The target was a DUF1795 domain-containing protein from a Chloroflexota bacterium.

Target sequence: MTESRQGEPLYYGMFKHADAKAGYAVWLPVGWTGLKMGKGHKGAVFFPESEAQDTYFSCESFKLRFAVTEQDVPVLREGFNAGLQALPGVDVESQDETVTPTLIGFDARFTFVEGEAKRKRWVRNIYWGKLQIVFIAQGSTSAEFDYWLPMFYHTMMTFEV

Starting nanobody, numbered sequentially along the chain: QVQLVETGGGLVQAGGSLRLSCATSGFTIKFFDVGWYRQAPGKERELVASISKYGRAEYADSVKGRFTISRDNAKNTISLEMNSLKPDDTAVYYCNIDAYFDDGTTNWGQGTQVTVSS

All structures and binding effects described here were predicted by computation, not measured.

The first design combined three replacements in the binder's CDR1 loop: G26L, T28N and F32Y. Gly26 and Thr28 had made backbone hydrogen bonds to target Gln53, while Phe32 had rested against target Leu35 and Met37. The modelled interaction became much weaker, and the starting nanobody remained the current lead. No reliable binding arrangement emerged, so the loss could not be traced to a particular replacement.

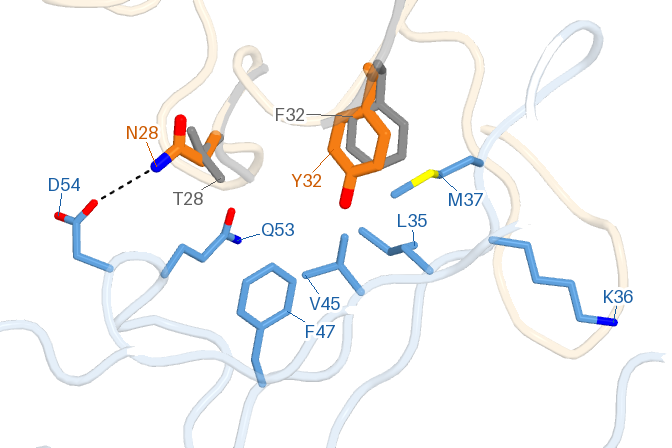
F32Y and T28N near target Leu35, Met37 and Gln53, with old side chains in gray, new ones in orange and target residues in blue. The close-ups each come from a single predicted structure, whose polar contacts are dashed; the text counts only contacts that most of the models share.

D102H changed a CDR3 aspartate that had only grazed target Gly34. The modelled interface was essentially unchanged, and the replacement was not kept. The histidine found no lasting partner, suggesting that this position lay outside the working interface.

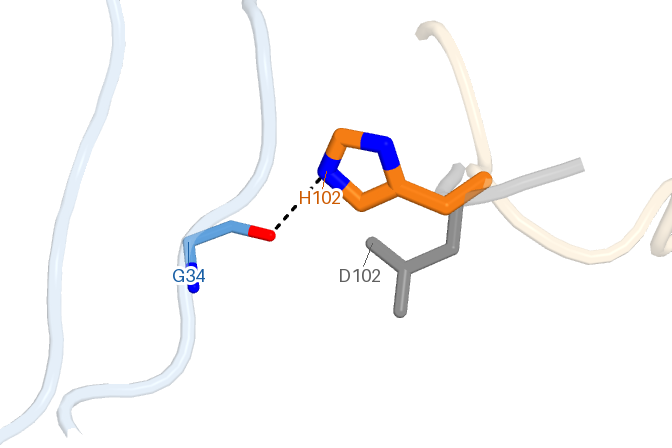
D102H beside target Gly34.

Also in CDR3, D98W replaced an aspartate that had lain against target Gly38 and formed hydrogen bonds with the backbone of target Gly38 and Lys39. The modelled interaction grew much stronger, making this design the current lead. Tryptophan preserved the backbone pairing with Gly38 and packed against both target residues. Elsewhere, binder Asp33 gained contact with target Lys39, binder Glu58 formed a salt bridge to it, and binder Phe27 reached target Phe47, although binder Tyr54 and Tyr100 lost contacts. The broad indole ring probably suited the exposed backbone at glycine and the hydrocarbon stem of lysine.

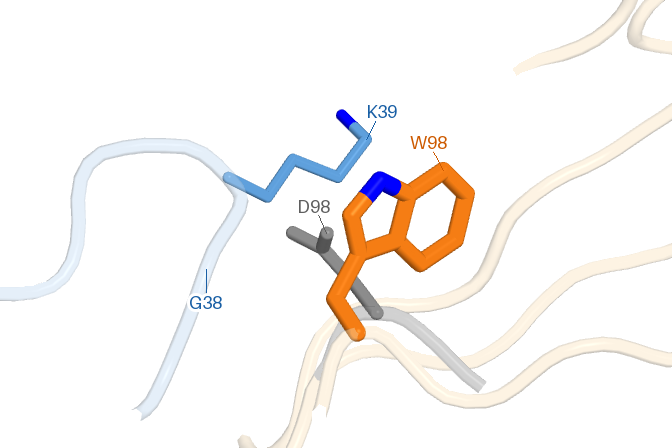
D98W with target Gly38 and Lys39.

The next design carried V34T, W98D and T106S. Of the old residues, only Trp98 had steadily touched the target, at Gly38 and Lys39. The combination was computed to be unfavorable and was dropped. Asp98 still contacted both residues, but the binder's Phe27, Phe32 and Asp33 each lost some packing. Removing the tryptophan was the likeliest cause, given its earlier effect alone.

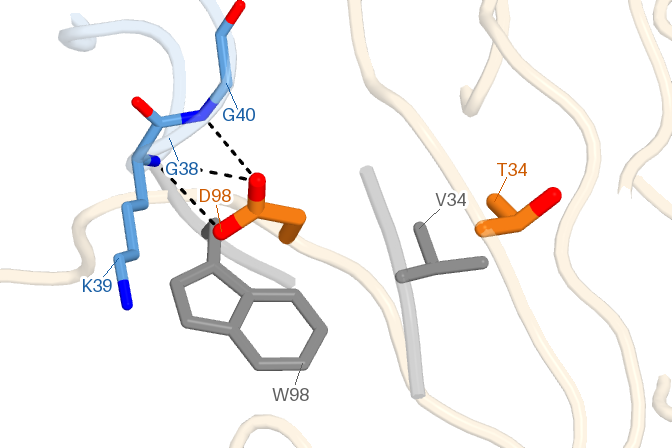
W98D and V34T, shown with target Gly38, Lys39 and Gly40.

F31I exchanged a CDR1 ring that had sat among target Met37, Val45 and Tyr56. The modelled interface deteriorated, so Phe31 stayed. Isoleucine touched target Val45, Phe47 and Tyr56, but its smaller, branched shape may have filled this hydrophobic patch less well.

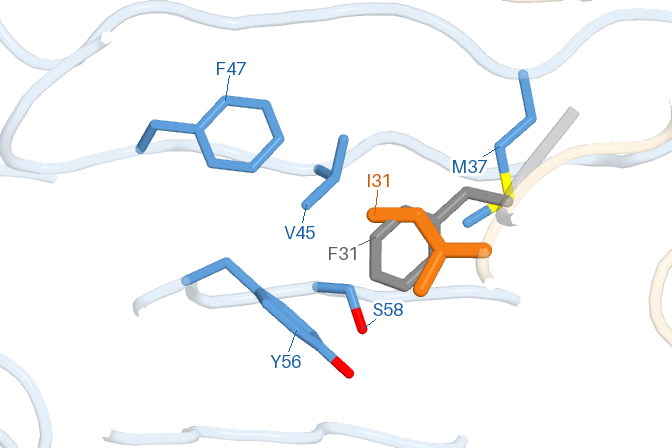
F31I among target Met37, Val45, Phe47 and Tyr56.

In CDR3, Y100N replaced a tyrosine that had covered target Gly38 while pairing its backbone with that of target Lys36. A much weaker modelled interaction resulted, and the current lead was retained. Asparagine kept the backbone hydrogen bond but lost the packing on Gly38. As at binder position 98, a flat ring over this stretch of target seemed to supply something that backbone pairing alone could not.

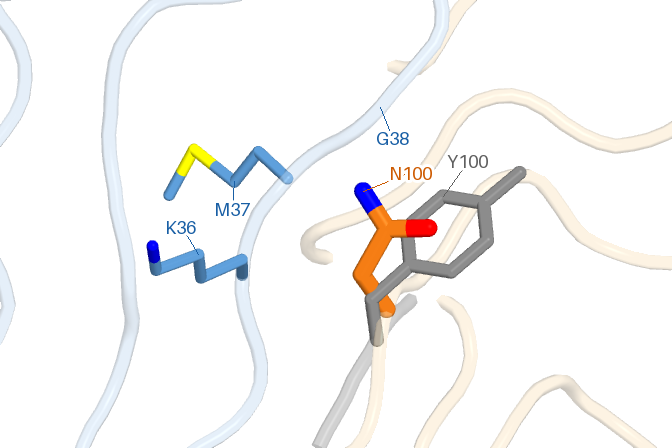
Y100N alongside target Lys36, Met37 and Gly38.

K30E reversed a charge in CDR1. The lysine had leaned on target Tyr56 and formed a salt bridge with target Glu114, while lying near the target's positively charged Arg121. This replacement was computed to be unfavorable and was set aside. Glutamate lost both the packing and the salt bridge, and its negative charge probably repelled the nearby Glu114.

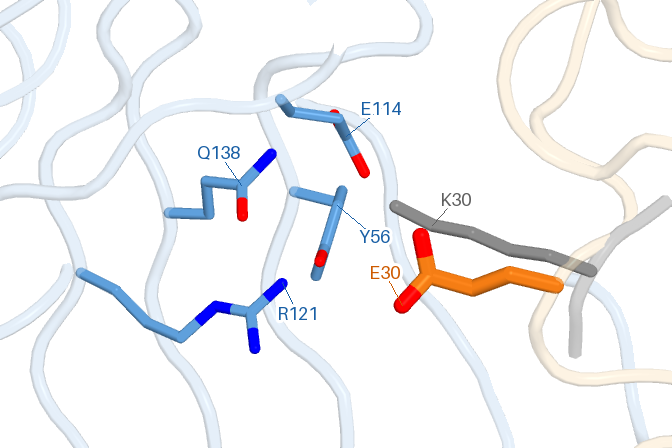
K30E near target Tyr56, Glu114 and Arg121.

T28Y enlarged a CDR1 residue whose backbone had formed a hydrogen bond with target Gln53. The modelled interaction was about as strong as before, and Thr28 stayed. Tyrosine kept that bond, packed against target Gln53 and Asp54, and added a hydrogen bond to Asp54. Binder Phe27 meanwhile lost contact with target Phe47, which may have offset the gains.

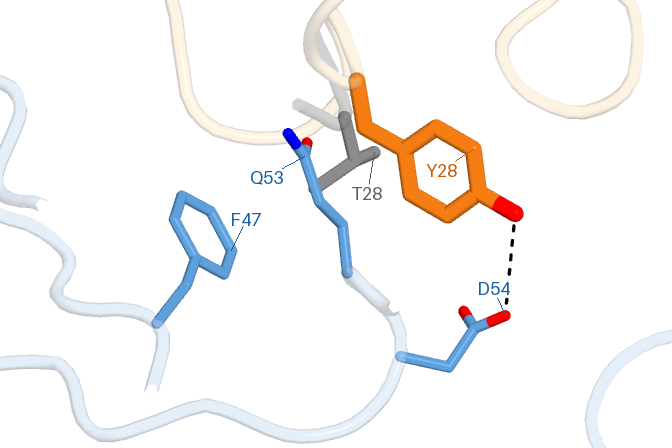
T28Y with target Phe47, Gln53 and Asp54.

Another design combined F32L, D33V and F101A. Phe32 had touched target Leu35, Met37 and Val45, and Phe101 had shared Leu35. Asp33 had lain against target Lys39 and His41, with a hydrogen bond to the histidine. The modelled interface deteriorated sharply, and none of the replacements was kept. The binder could no longer be placed with confidence. Losing two rings and a polar partner together may have removed too much support, but their separate effects were unknown.

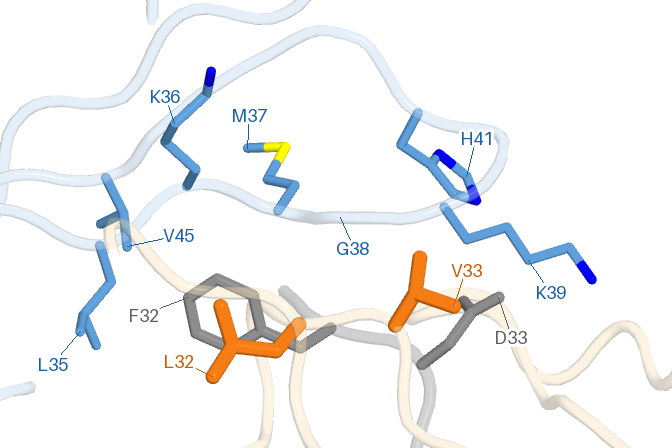
D33V and F32L near target Leu35, Met37, Lys39, His41 and Val45.

With F31R, arginine took the place of the binder ring that had contacted target Met37, Val45 and Tyr56. The modelled interaction weakened, leaving the current lead in place. Arginine still reached Val45 and Tyr56 and formed a hydrogen bond to the backbone of target Gln53, but it lost Met37. The new bond probably did not repay the cost of putting a charge on a largely nonpolar surface.

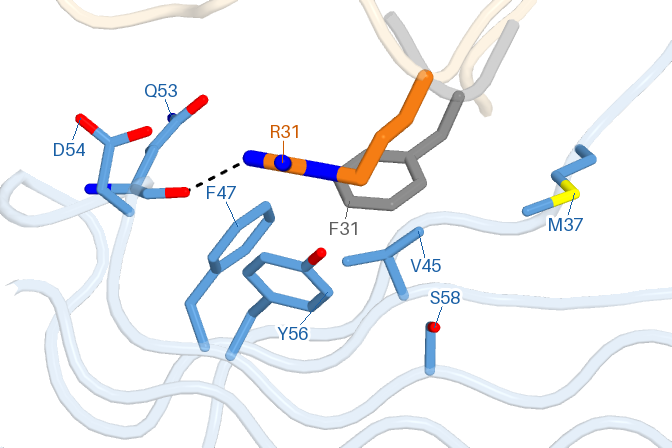
F31R among target Met37, Val45, Gln53 and Tyr56.

F27Y, F31Y and F32Y each added a hydroxyl group to a CDR1 ring. Together, the phenylalanines had covered target Leu35, Met37, Val45, Phe47 and Tyr56. The set was computed to be highly unfavorable and was discarded. No dependable model of the complex was obtained. Burying hydroxyl groups without partners was one possible cause, and although F32Y had also appeared in the first design, it was never tested alone.

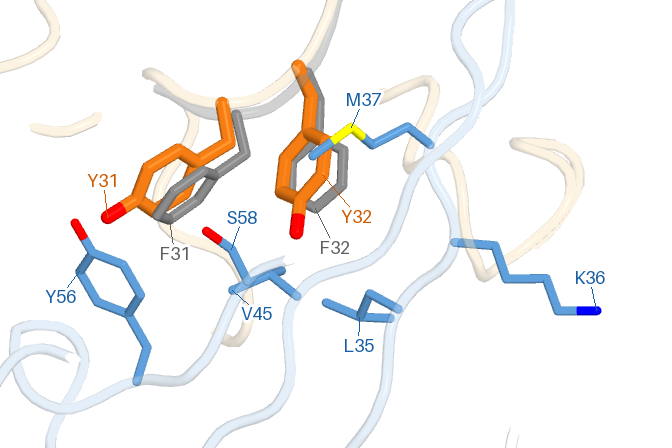
F31Y and F32Y, superimposed on the current lead's binding arrangement, with target Leu35, Met37, Val45 and Tyr56.

A99E altered the small CDR3 residue between binder Trp98 and Tyr100, which had only brushed target Leu35 and Lys36. The modelled interaction became far weaker, so alanine was retained. With no trustworthy placement of the binder, contacts could not explain the result. A long, charged side chain may have had no room where its neighbors paired closely with the target backbone.

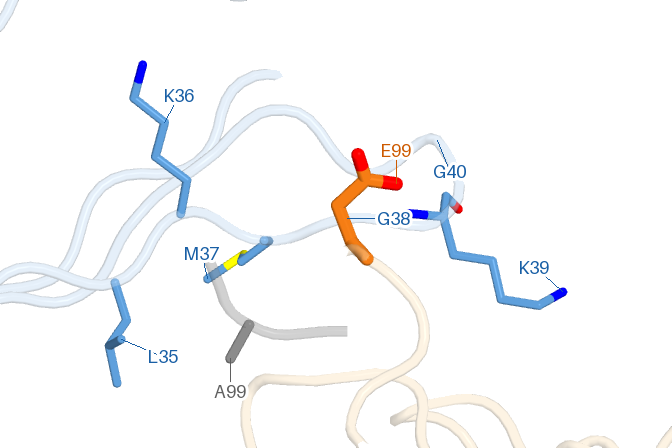
A99E, overlaid on the current lead's binding arrangement, beside target Leu35 through Gly40.

F27W enlarged a CDR1 residue that had packed against target Leu35 and Phe47 and made a backbone hydrogen bond to target Gln53. The modelled interface neither improved nor deteriorated appreciably, and the replacement was not adopted. Tryptophan extended the packing to target Thr33, Ser50 and Gln53 but lost the hydrogen bond. Extra bulk apparently offered no net benefit here.

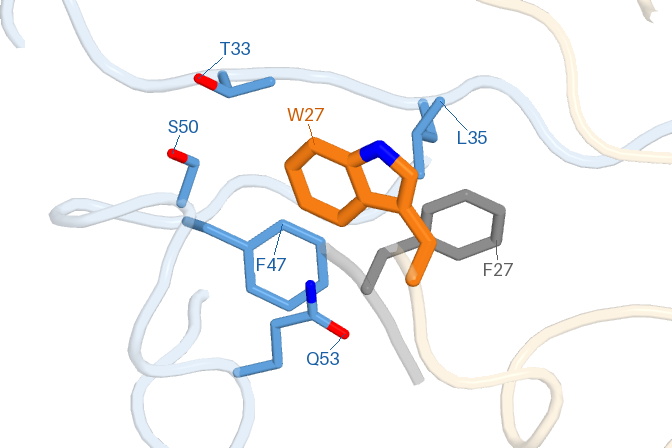
F27W with target Thr33, Leu35, Phe47, Ser50 and Gln53.

F31L, F32V and F101Y were then made together. Phe31 and Phe32 had shared target Met37 and Val45, with the former also touching target Tyr56 and the latter joining binder Phe101 on target Leu35. The combination was computed to be roughly neutral, and the current lead stood. The binder's Leu31 kept contact with target Val45 and Tyr56, its Val32 with target Met37, and its Tyr101 with target Leu35. New packing by binder Phe27 and Thr28 may have compensated for the smaller side chains. In this combination, at least, positions 31 and 32 did not require rings.

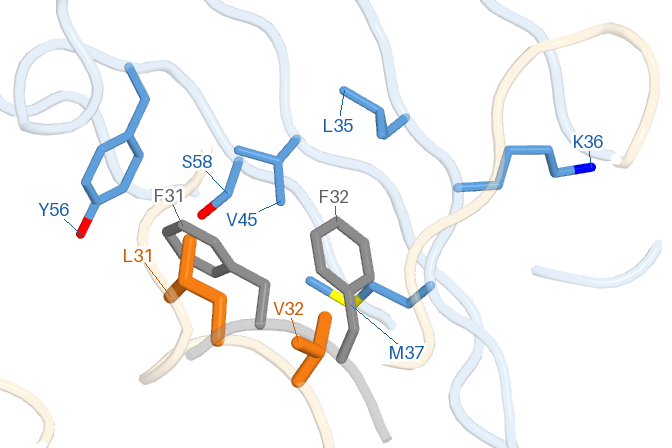
F31L and F32V near target Leu35, Met37, Val45 and Tyr56.

F27I returned to the binder phenylalanine that had touched target Leu35 and Phe47 and bonded through its backbone to target Gln53. The modelled interface improved, and this design became the current lead, with Trp98 carried forward. Isoleucine retained only the Leu35 contact, so the contacts did not explain the gain. A compact hydrophobic side chain may simply have fitted the loop better.

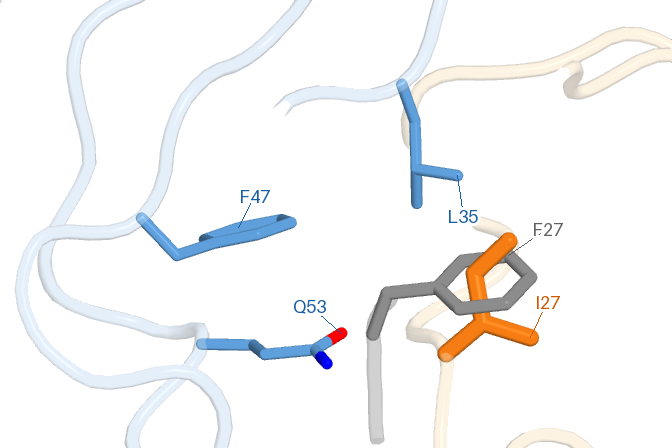
F27I beside target Leu35, Phe47 and Gln53.

The next design introduced V34T, E58D and F101W. Val34 had made no steady target contact, Glu58 in CDR2 had formed a salt bridge with target Lys39, and Phe101 had rested on target Leu35. The modelled interaction got stronger, and all three replacements entered the current lead. Binder Trp101 stayed on Leu35, whereas Thr34 and Asp58 had no lasting target partners, so the salt bridge was dispensable in this setting. The larger ring may have covered the leucine better, but no design isolated its contribution.

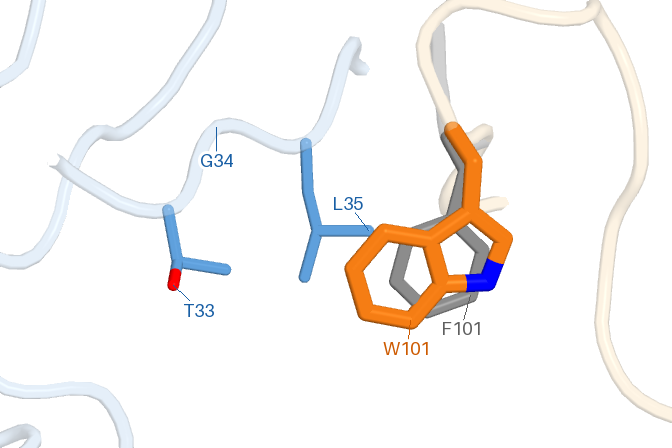
F101W with target Thr33, Gly34 and Leu35.

K30L replaced the CDR1 lysine, which by then formed salt bridges with target Asp54 and Glu114. The change was computed to be unfavorable, and Lys30 was kept. Leucine made no steady contact with the target. Together with K30E, this suggested that the positive charge itself was useful, since both removing and reversing it weakened predicted binding.

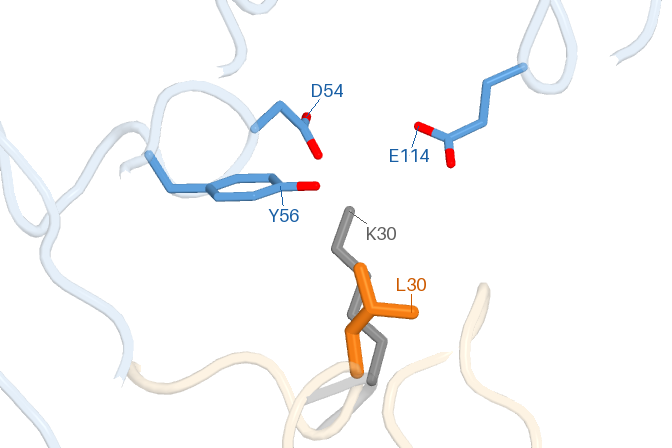
K30L near target Asp54, Tyr56 and Glu114.

The best design overall carried F27I, V34T, E58D, D98W and F101W. Its interface was predicted with confidence, and its modelled interaction was much stronger than that of the starting nanobody.

Final sequence: QVQLVETGGGLVQAGGSLRLSCATSGITIKFFDTGWYRQAPGKERELVASISKYGRADYADSVKGRFTISRDNAKNTISLEMNSLKPDDTAVYYCNIWAYWDDGTTNWGQGTQVTVSS

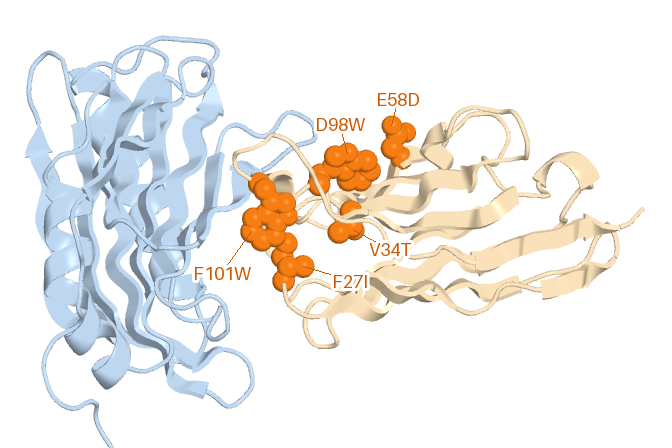
The whole final complex, with the target in pale blue, the binder in pale orange and side chains that differ from the start as orange spheres.

Against this target, the predictions favored a CDR3 that paired its backbone with target Lys36 and Gly38 and covered the Gly38 and Lys39 surface with aromatic side chains. Binder Trp98 gave the largest gain, and Tyr100 was costly to exchange for asparagine. Between them, position 99 was far better as a small alanine than as glutamate.

The predictions also favored hydrophobic side chains at binder positions 27, 31, 32 and 101, facing target Leu35, Met37, Val45, Phe47 and Tyr56. The best combination found was Ile27, Phe31, Phe32 and Trp101. Around this patch, binder position 30 preferred lysine's positive charge opposite target Asp54 and Glu114. The best design also kept the binder's Asp33 against target His41, its Lys53 against target Glu60, and its CDR1 backbone bonded to target Gln53, although the value of these contacts was not isolated.

The changes to avoid, according to the predictions, were small polar residues at binder positions 98 and 100, glutamate at 99, loss of the positive charge at 30, arginine or isoleucine at 31, and hydroxyl groups added across the CDR1 rings together. Larger rings at 27 and 28 touched more of the target without strengthening predicted binding.